Substitutions in an antibody Fv against a Streptomyces MafI family immunity protein

Our target is a MafI family immunity protein from Streptomyces, shown here as a sequence that may be one domain of it: MTVDREALQASWNQTRGHLEAARAHLAGLPDIDLSATLEVLAHDELELAFDCLAELGDDLDLPLSFWKYLDRAAREMRLYSDALHKPHLTAADLCLRHIAAASEQE
The binder is an antibody Fv, a VH paired with a VL, each numbered sequentially along its own chain, and it starts from this sequence: VH: QVQLVQSGAEVKKPGSSVKVSCEASGVTFDDAMASWVRQAPGQGLEWMGGINLYYGTTNYAQKFQGRVTITADGLTSTVYMELSRLRSEDTAVYFCARLDFDDVDDDSLPMIWGQGTMVTVSA VL: DIQMTQSPSSLSASVGDRVTITCRASQSIFNALNWYQQKPGKAPSLLIFSASILASGVPSRFSGSGSGTDFTLTISSLQPEDFATYYCQQTHSGKRTFGQGTKVEIK

Folding the sequences together gives this model.
Amino acid sequence: MTVDREALQASWNQTRGHLEAARAHLAGLPDIDLSATLEVLAHDELELAFDCLAELGDDLDLPLSFWKYLDRAAREMRLYSDALHKPHLTAADLCLRHIAAASEQE
Amino acid sequence: QVQLVQSGAEVKKPGSSVKVSCEASGVTFDDAMASWVRQAPGQGLEWMGGINLYYGTTNYAQKFQGRVTITADGLTSTVYMELSRLRSEDTAVYFCARLDFDDVDDDSLPMIWGQGTMVTVSA
Amino acid sequence: DIQMTQSPSSLSASVGDRVTITCRASQSIFNALNWYQQKPGKAPSLLIFSASILASGVPSRFSGSGSGTDFTLTISSLQPEDFATYYCQQTHSGKRTFGQGTKVEIK
Repeated sequence: MTVDREALQASWNQTRGHLEAARAHLAGLPDIDLSATLEVLAHDELELAFDCLAELGDDLDLPLSFWKYLDRAAREMRLYSDALHKPHLTAADLCLRHIAAASEQE
Repeated sequence: QVQLVQSGAEVKKPGSSVKVSCEASGVTFDDAMASWVRQAPGQGLEWMGGINLYYGTTNYAQKFQGRVTITADGLTSTVYMELSRLRSEDTAVYFCARLDFDDVDDDSLPMIWGQGTMVTVSA
Repeated sequence: DIQMTQSPSSLSASVGDRVTITCRASQSIFNALNWYQQKPGKAPSLLIFSASILASGVPSRFSGSGSGTDFTLTISSLQPEDFATYYCQQTHSGKRTFGQGTKVEIK
């Protein structure tokens, strides 16, 4: 099976877009230090950016859309089910719990 | 679809205040951020301030600190900008802009702009 | 407040030209930079967010690059509808300052 380099690059751009949309929720909030998150995003360390955003978001009262953007990124990066991504399981678990909690409140 | 409709043009005297409204339709009110941006005739864009509608928190450009107040009314889905102690240099078109988070299926940030409100300050 | 310095302030170009506009921040803003297009008598529209991500519906001839303090907007092959004024804006702080703008005119 041949890897399509254009499709792979499009997938990375889409994931970056979802992470940046989640980050946009945090812009301008008082007392939030985004420097670590911005650093990892600027270096395209997208899995680490997901971790930073999920952990920051867990301490905040954010709308469901924030967690939905993170969920999209996690699925694109296969952070929920791949044993190779075990270092991200804590952040992935936070994201899934927030999604599940919002569905039960509906 | 989603639209921002601003209040109409105003003519004001120096020393007075102006309050411009920006009403959102077709969106949920509190999952967004709103900004006010002005543009004097023939000049560039100038960010005045913004409000996070989910938290109700505001930020203002230093230049306008103490003269500008941004508020929101969730019942009418309207954001307001009030500028006090007007001067002739405040003559400009005032735009509202909204960053809306309700379309998570898109991989871009949806941003919507109002049509602009001309405020003229003259003696 | 973070100062954003744009250059050039204006340029003349022909259809098909490659156009490059730069933006410099007074301090590091990482990748927290938007680009906007504005046509006369109209509100601005978002072209690029987070330095390099194209907004929905924006043609692929537009691209953004840079991080830290130096950023570039590129139009690879200028089209008639691209004659407009372009603005950068930092989104790093809660105070979202604009550059002074770059007017792109037809030659």
Everything I describe, structures and outcomes alike, is computed; nobody has measured binding in an assay.

The first mutant carries two VL substitutions, F to Y at position 49 and S to R at position 50. In the starting design, our first parent, F49 is a framework residue resting against target E20, and S50, in CDR-L2, hydrogen-bonds to target E20 and R23. The model suggests that the pair leaves affinity for the target far lower than before. The mutant has no reliably predicted interface, so there are no new contacts to read. One plausible reason is that R50 brings bulk and positive charge to a spot near target R16 and R23. The parent stays.

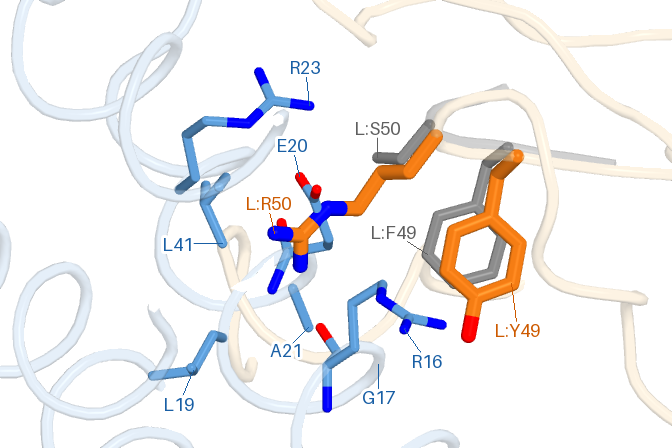
VL S50R and F49Y laid onto the earlier design's pose, with the old side chains gray, the new ones orange and target residues including R16, E20 and R23 blue. Throughout, dashed lines are the polar contacts of just the one model drawn; a bond that most other predictions lack is treated as absent in the text.

Next, S to P at VH position 108 comes together with N to S at VL position 31. S108 sits in CDR-H3 and has no lasting contact with the target. N31, in CDR-L1, hydrogen-bonds to target E20 and lies against A42. Assessed together, they give a binder predicted to outperform the parent by a large margin. P108 now rests on target G17 and H18, and its backbone hydrogen-bonds to Y69. S31 keeps A42 but trades E20 for a hydrogen bond to R16. Proline's stiffness may help hold the loop in place, though nothing here separates the two changes. Both are carried forward, and this mutant is the new parent.

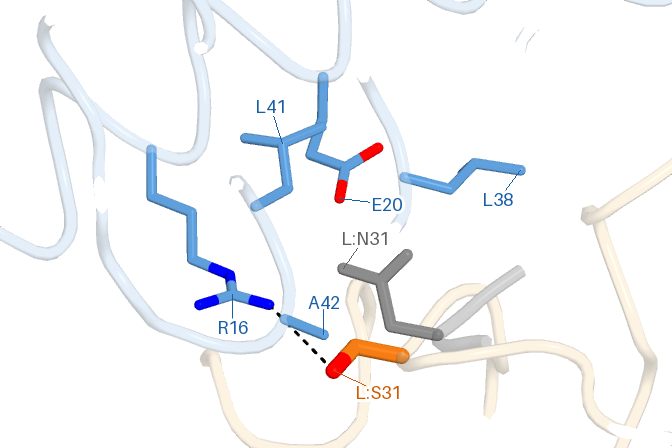
VL N31S beside target residues R16, E20, L38, L41 and A42.

On that parent, we take V to F at VH position 104 and A to G at VL position 32. V104, in CDR-H3, only grazes target R72, while A32, in CDR-L1, lightly touches R23 and L38. In simulations of the complex with the target, the double mutant is predicted to bind far less favorably than the parent. Its interface can't be predicted with confidence, so the contacts don't explain the drop. The larger phenylalanine may be hard to fit, but glycine could equally have loosened its own loop. Neither change is kept.

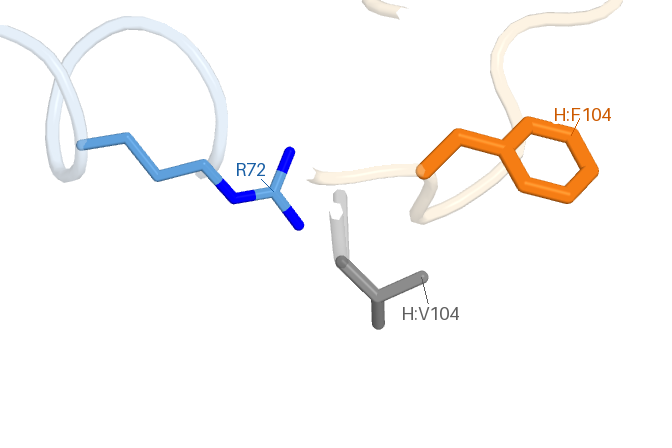
VH V104F beside target residue R72.

Now Y to F at VH position 55, with F to P at VL position 30. Y55, in CDR-H2, lies against target L29, D61 and L62 and hydrogen-bonds to the backbone of D61. F30, in CDR-L1, covers L38 and E39. The model suggests that this pair leaves affinity about where it was. F55 gives up the hydroxyl and its hydrogen bond but keeps all three packing partners, and P30 still covers L38 and E39. Nearby, VH Y54 picks up a hydrogen bond to the D61 backbone, which may make up for the lost one. The parent is unchanged.

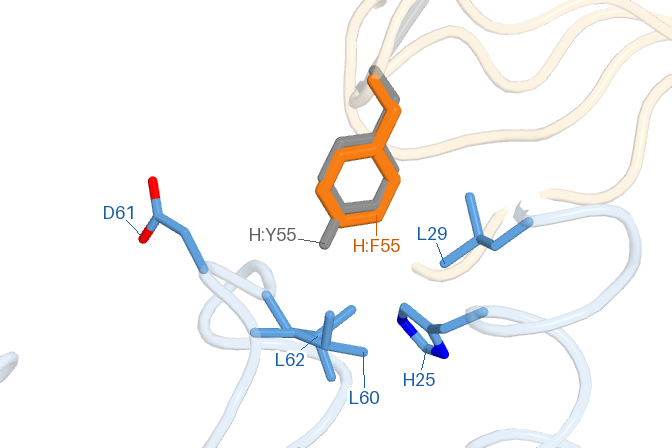
VH Y55F beside target residues H25, L29, L60, D61 and L62.

The next mutant puts W at VL position 30 and I at VL position 91. F30 is as we left it, on target L38 and E39; T91, in CDR-L3, hydrogen-bonds to target R23 through both its side chain and its backbone. Assessed as a pair, they yield a binder predicted to underperform the parent. W30 actually gains a contact, adding A42 to L38 and E39, whereas I91 merely brushes R23. Isoleucine's side chain cannot hydrogen-bond, so the lost link to R23 is the likelier cost, although the pair was never split. The parent holds.

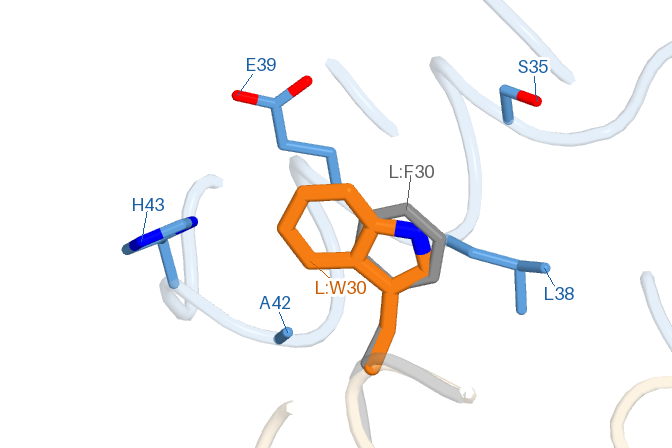
VL F30W beside target residues S35, L38, E39, A42 and H43.

We return to VL positions 49 and 50, this time with F to M and S to D. In this parent F49 rests on target G17, and S50 hydrogen-bonds to R16 and E20. In simulations of the complex, the double mutant is predicted to bind far less favorably than the parent. D50 does form a salt bridge with R16, but it also places a negative charge close to E20, and that repulsion is a reasonable suspect. M49 makes only slight contact with G17 and E20, so it may share the blame. Neither goes forward.

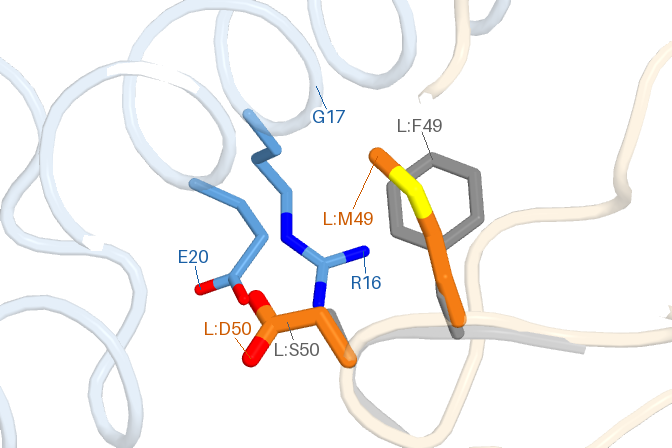
VL S50D and F49M beside target residues R16, G17 and E20.

Here Y to F at VH position 55 appears again, now with F to V at VL position 30. The parent residues are the same: Y55 on target L29, D61 and L62 with its hydrogen bond to the D61 backbone, and F30 on L38 and E39. The model suggests that affinity ends up lower than before. F55 keeps L29 and L62 but loses D61, and V30 reaches only L38. The same F55 beside P30 came out level, so the suspicion falls on valine, whose smaller side chain covers less of the target. The parent remains.

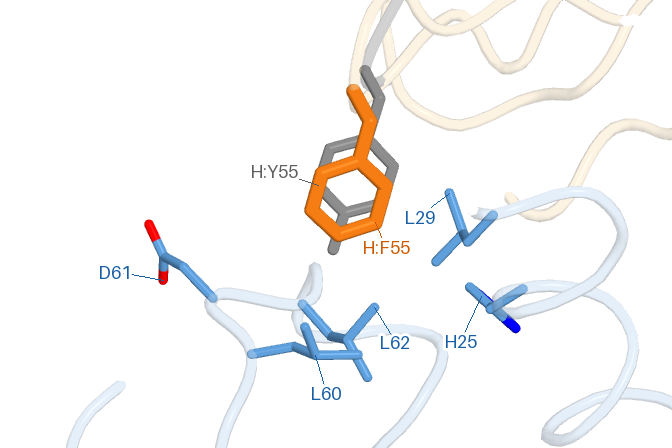
VH Y55F, from the mutant that also carries VL F30V, beside target residues H25, L29, L60, D61 and L62.

The following mutant has D to N at VH position 103 and S to G at VL position 50. D103, in CDR-H3, makes a salt bridge with target K68 and a backbone hydrogen bond to R72; S50 hydrogen-bonds to R16 and E20. Assessed together, these substitutions give a binder predicted to perform about like the parent. That is instructive, because N103 has no lasting contact and G50 scarcely meets R16 or E20. VL S52 now hydrogen-bonds to R16, and F49 rests on E20, which may soften the loss. The parent carries on unchanged.

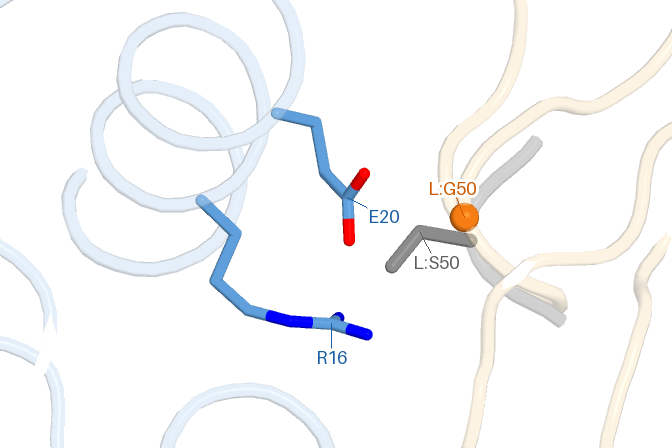
VL S50G beside target residues R16 and E20.

Two VH substitutions come next, N to L at position 59 and L to R at position 109. N59, in CDR-H2, just touches target G28, and L109, in CDR-H3, sits against A21. In simulations of the complex, this mutant is predicted to bind far less favorably than the parent. L59 does settle on G28, but R109 finds no steady partner, and F101 loses its contact with Y69. A long charged side chain is a poor replacement for leucine against an alanine, which probably hurts most. We keep the parent.

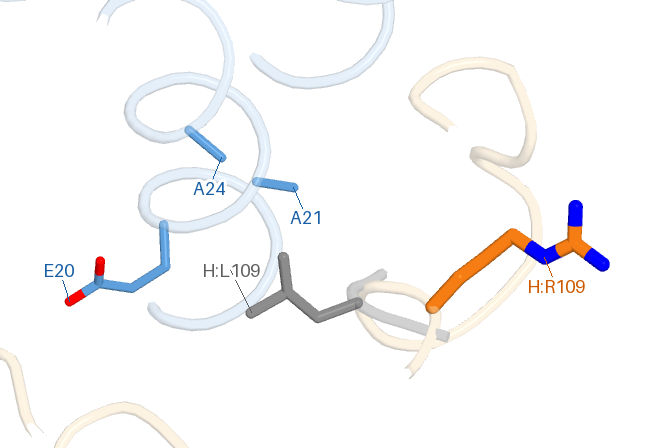
VH L109R beside target residues E20, A21 and A24.

A mutant with four substitutions follows: Y to L at position 55 and F to Q at position 101 in VH, and I to H at position 53 and G to N at position 94 in VL. Y55 has the contacts we know. F101, in CDR-H3, lies on target A24, H25 and Y69; I53, in CDR-L2, covers N13 and R16; and G94, in CDR-L3, skims A27 and G28. The model suggests that affinity falls far below the parent's. No dependable interface emerges, so we can't apportion the damage. Polar glutamine in place of phenylalanine is one candidate. All four are dropped.

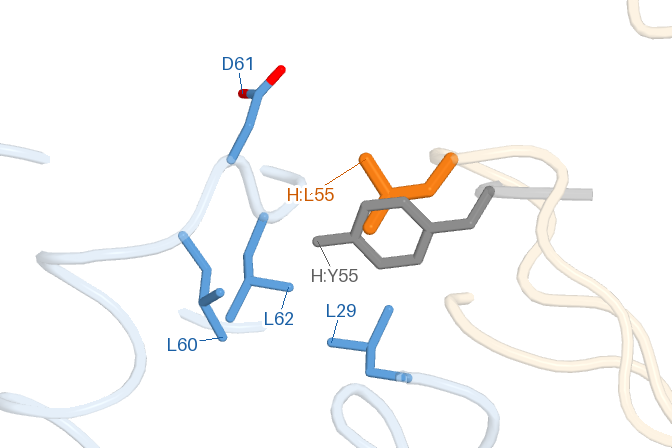
VH Y55L beside target residues L29, L60, D61 and L62.

Another four arrive together: D to S at position 31, F to M at position 101 and D to I at position 105 in VH, with F to K at position 30 in VL. D31, in CDR-H1, rests on target P63 and hydrogen-bonds to S65. F101 covers A24, H25 and Y69, the D105 backbone hydrogen-bonds to R72, and F30 sits on L38 and E39. Assessed as a group, they leave the binder predicted to underperform the parent badly. Again the interface is too uncertain to read, and the contacts cannot say which change matters. The parent stays put.

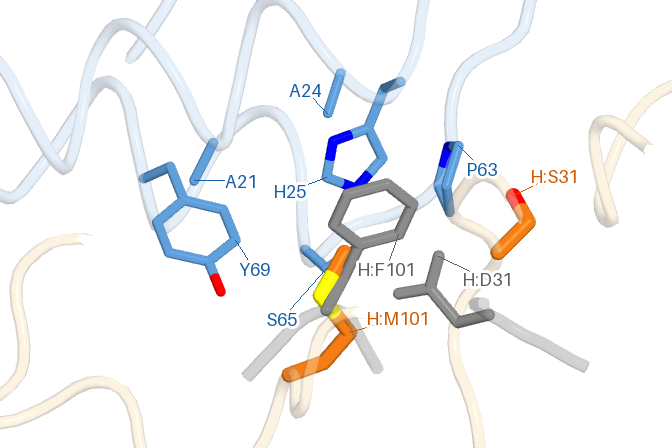
VH F101M and D31S beside target residues A21, A24, H25, P63, S65 and Y69.

Now two VH substitutions seen before, Y to F at position 55 and D to N at position 103, share one mutant. Y55 still holds target L29, D61 and L62, and D103 still has its salt bridge with K68. In simulations of the complex, this mutant is predicted to bind more favorably than the parent. F55 keeps its three packing partners, and N103 only skirts Y69. VH N52 gains a hydrogen bond to the backbone of H25, and Y54 gains one to the backbone of D61. These may outweigh the lost salt bridge, but we can't credit either substitution alone. Both are carried forward into a new parent.

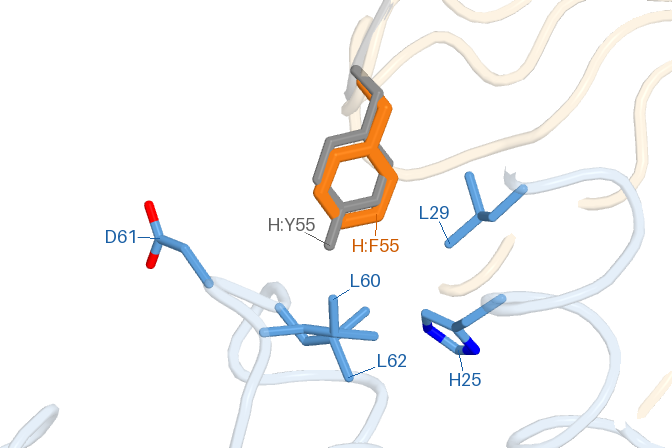
VH Y55F, from the mutant that also carries VH D103N, beside target residues H25, L29, L60, D61 and L62.

On the new parent we have F to L at VH position 101, plus I to V at position 29, I to L at position 53 and H to A at position 92 in VL. F101 covers target A24, H25 and Y69, I29 has no steady contact, I53 sits on N13 and R16, and H92 lies on L38. The model suggests that the four together leave affinity higher than before. L101 keeps A24 and H25, and its backbone now hydrogen-bonds to H25 and S65. L53 holds the same partners as I53, while A92 hardly meets L38. Perhaps the smaller but still nonpolar L101 lets the loop settle closer, though the four are never separated. All four are kept, and the parent changes again.

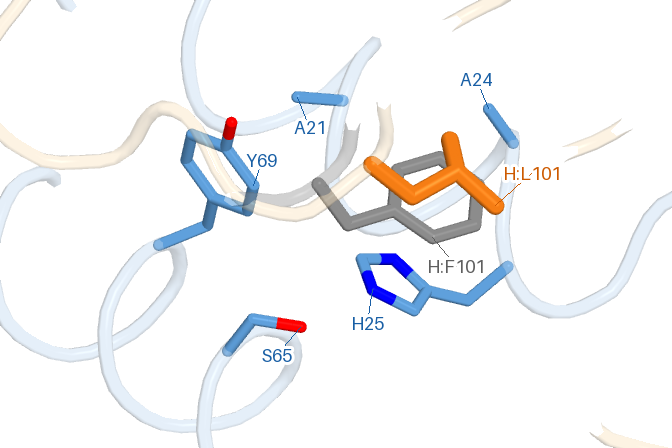
VH F101L beside target residues A21, A24, H25, S65 and Y69.

The next mutant has D to N at position 31, D to Q at position 102 and V to E at position 104 in VH, with F to W at position 30 in VL. D31 sits on target P63 and hydrogen-bonds to S65, D102 rests on S65, V104 covers S65, K68, Y69 and R72, and F30 covers L38 and E39. Assessed together, they give a binder predicted to perform much like the parent. N31 and Q102 reproduce the old contacts. E104 keeps only a faint touch on R72, and the D105 salt bridge with R72 disappears. W30 adds S35 and a hydrogen bond to E39, so gains and losses may roughly cancel. Nothing is carried forward.

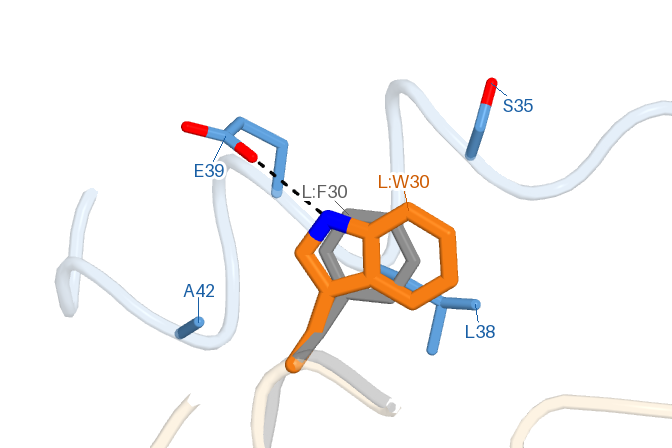
VL F30W, from the mutant with three VH substitutions, beside target residues S35, L38, E39 and A42.

Then L to F at VH position 99 joins F to G at VL position 49. L99, in CDR-H3, barely meets target A24, and F49 rests on G17. In simulations of the complex, the double mutant is predicted to bind less favorably than the parent. F99 now sits firmly on A24, but G49 has no side chain to offer and loses G17, while VH L109 lets go of E20 and A21. Those losses probably outweigh the one gain. The parent is retained.

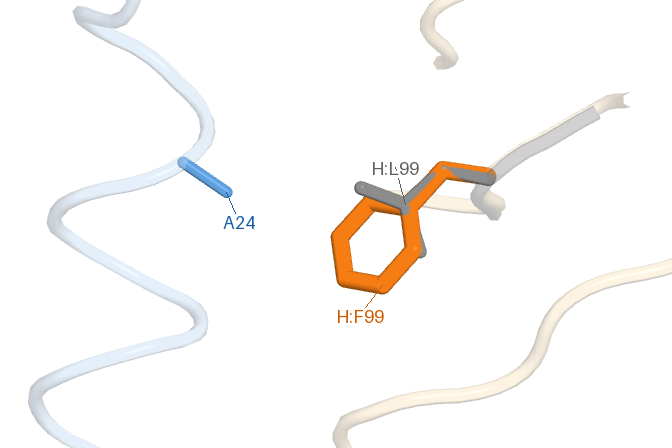
VH L99F beside target residue A24.

We come back to VH position 55, now F to L, with F to Y at VL position 30. F55 covers target L29, D61 and L62, and F30 covers L38 and E39. The model suggests that affinity stays about where it was. L55 keeps L29 and L62 but drops D61, and Y30 holds both of its partners. Each replacement preserves a sizeable nonpolar surface, which may be why so little changes. The parent is still the one with F55 and F30.

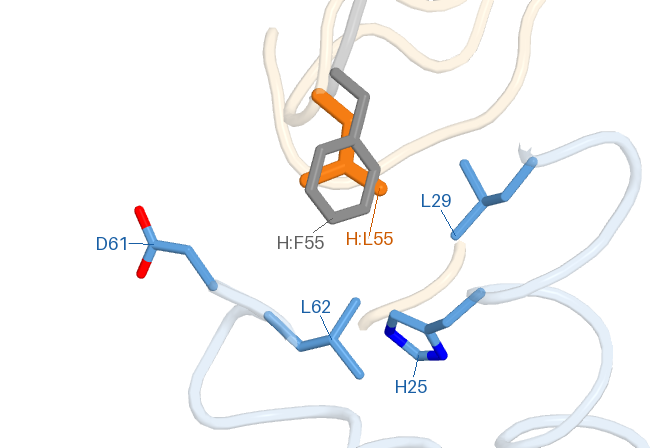
VH F55L beside target residues H25, L29, D61 and L62.

One more pair: P to W at VH position 108 and A to Y at VL position 92. P108 rests on target G17, and A92 has only a slight contact with L38. Assessed together, they give a binder predicted to underperform the parent. Yet W108 spreads over N13, Q14, G17 and H18, and Y92 covers L38. Elsewhere, VH L109 loses E20 and VL S31 loses its hydrogen bond to R16. Bulky aromatics may gain their own contacts by disturbing their neighbors. Neither is kept.

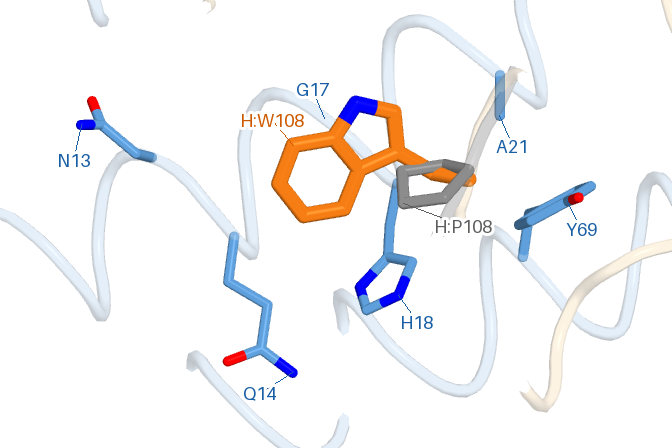
VH P108W beside target residues N13, Q14, G17, H18, A21 and Y69.

So the overall best is the mutant that brought in L101, V29, L53 and A92, on top of P108, S31, F55 and N103. It is predicted to be far better than the starting design, and its sequence is: VH: QVQLVQSGAEVKKPGSSVKVSCEASGVTFDDAMASWVRQAPGQGLEWMGGINLYFGTTNYAQKFQGRVTITADGLTSTVYMELSRLRSEDTAVYFCARLDLDNVDDDPLPMIWGQGTMVTVSA VL: DIQMTQSPSSLSASVGDRVTITCRASQSVFSALNWYQQKPGKAPSLLIFSASLLASGVPSRFSGSGSGTDFTLTISSLQPEDFATYYCQQTASGKRTFGQGTKVEIK

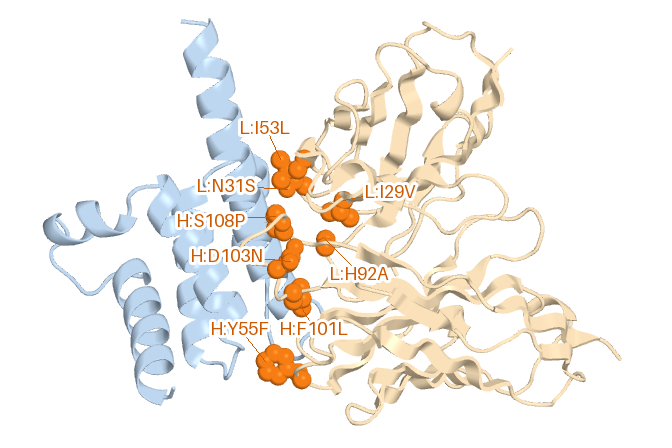
The whole final complex, target pale blue and binder pale orange, with the side chains that differ from the start as orange spheres.

What does this target want from a binder? The predictions favor nonpolar side chains over its nonpolar patches. At VH 55, phenylalanine suits target L29 and L62; the tyrosine hydroxyl looks dispensable, and leucine came out level once. At VH 101, leucine sits well on A24 and H25, while glutamine and methionine appeared only in failing groups. VH L109 belongs against A21, where arginine looks poor. At VL 30, an aromatic suits L38 and E39; proline was tolerated, and valine looks too small.

Around target R16 and E20, the predictions favor small, uncharged residues: serine at VL 31 and serine or perhaps glycine at VL 50. Arginine and aspartate at VL 50 both fared badly, though always alongside a change at F49, which itself seems worth keeping. VL T91 is worth keeping for its link to R23, and VH D31 or asparagine for S65. VH D105 faces R72, but losing that salt bridge did not clearly cost anything, and neither did losing the one from VH D103 to K68.

Finally, avoid judging a substitution by its own contacts alone. Tryptophan at VH 108 touched more of the target than proline did, and its mutant was still predicted to have the weaker affinity. Since nearly every change came with company, these are leanings to test, not rules.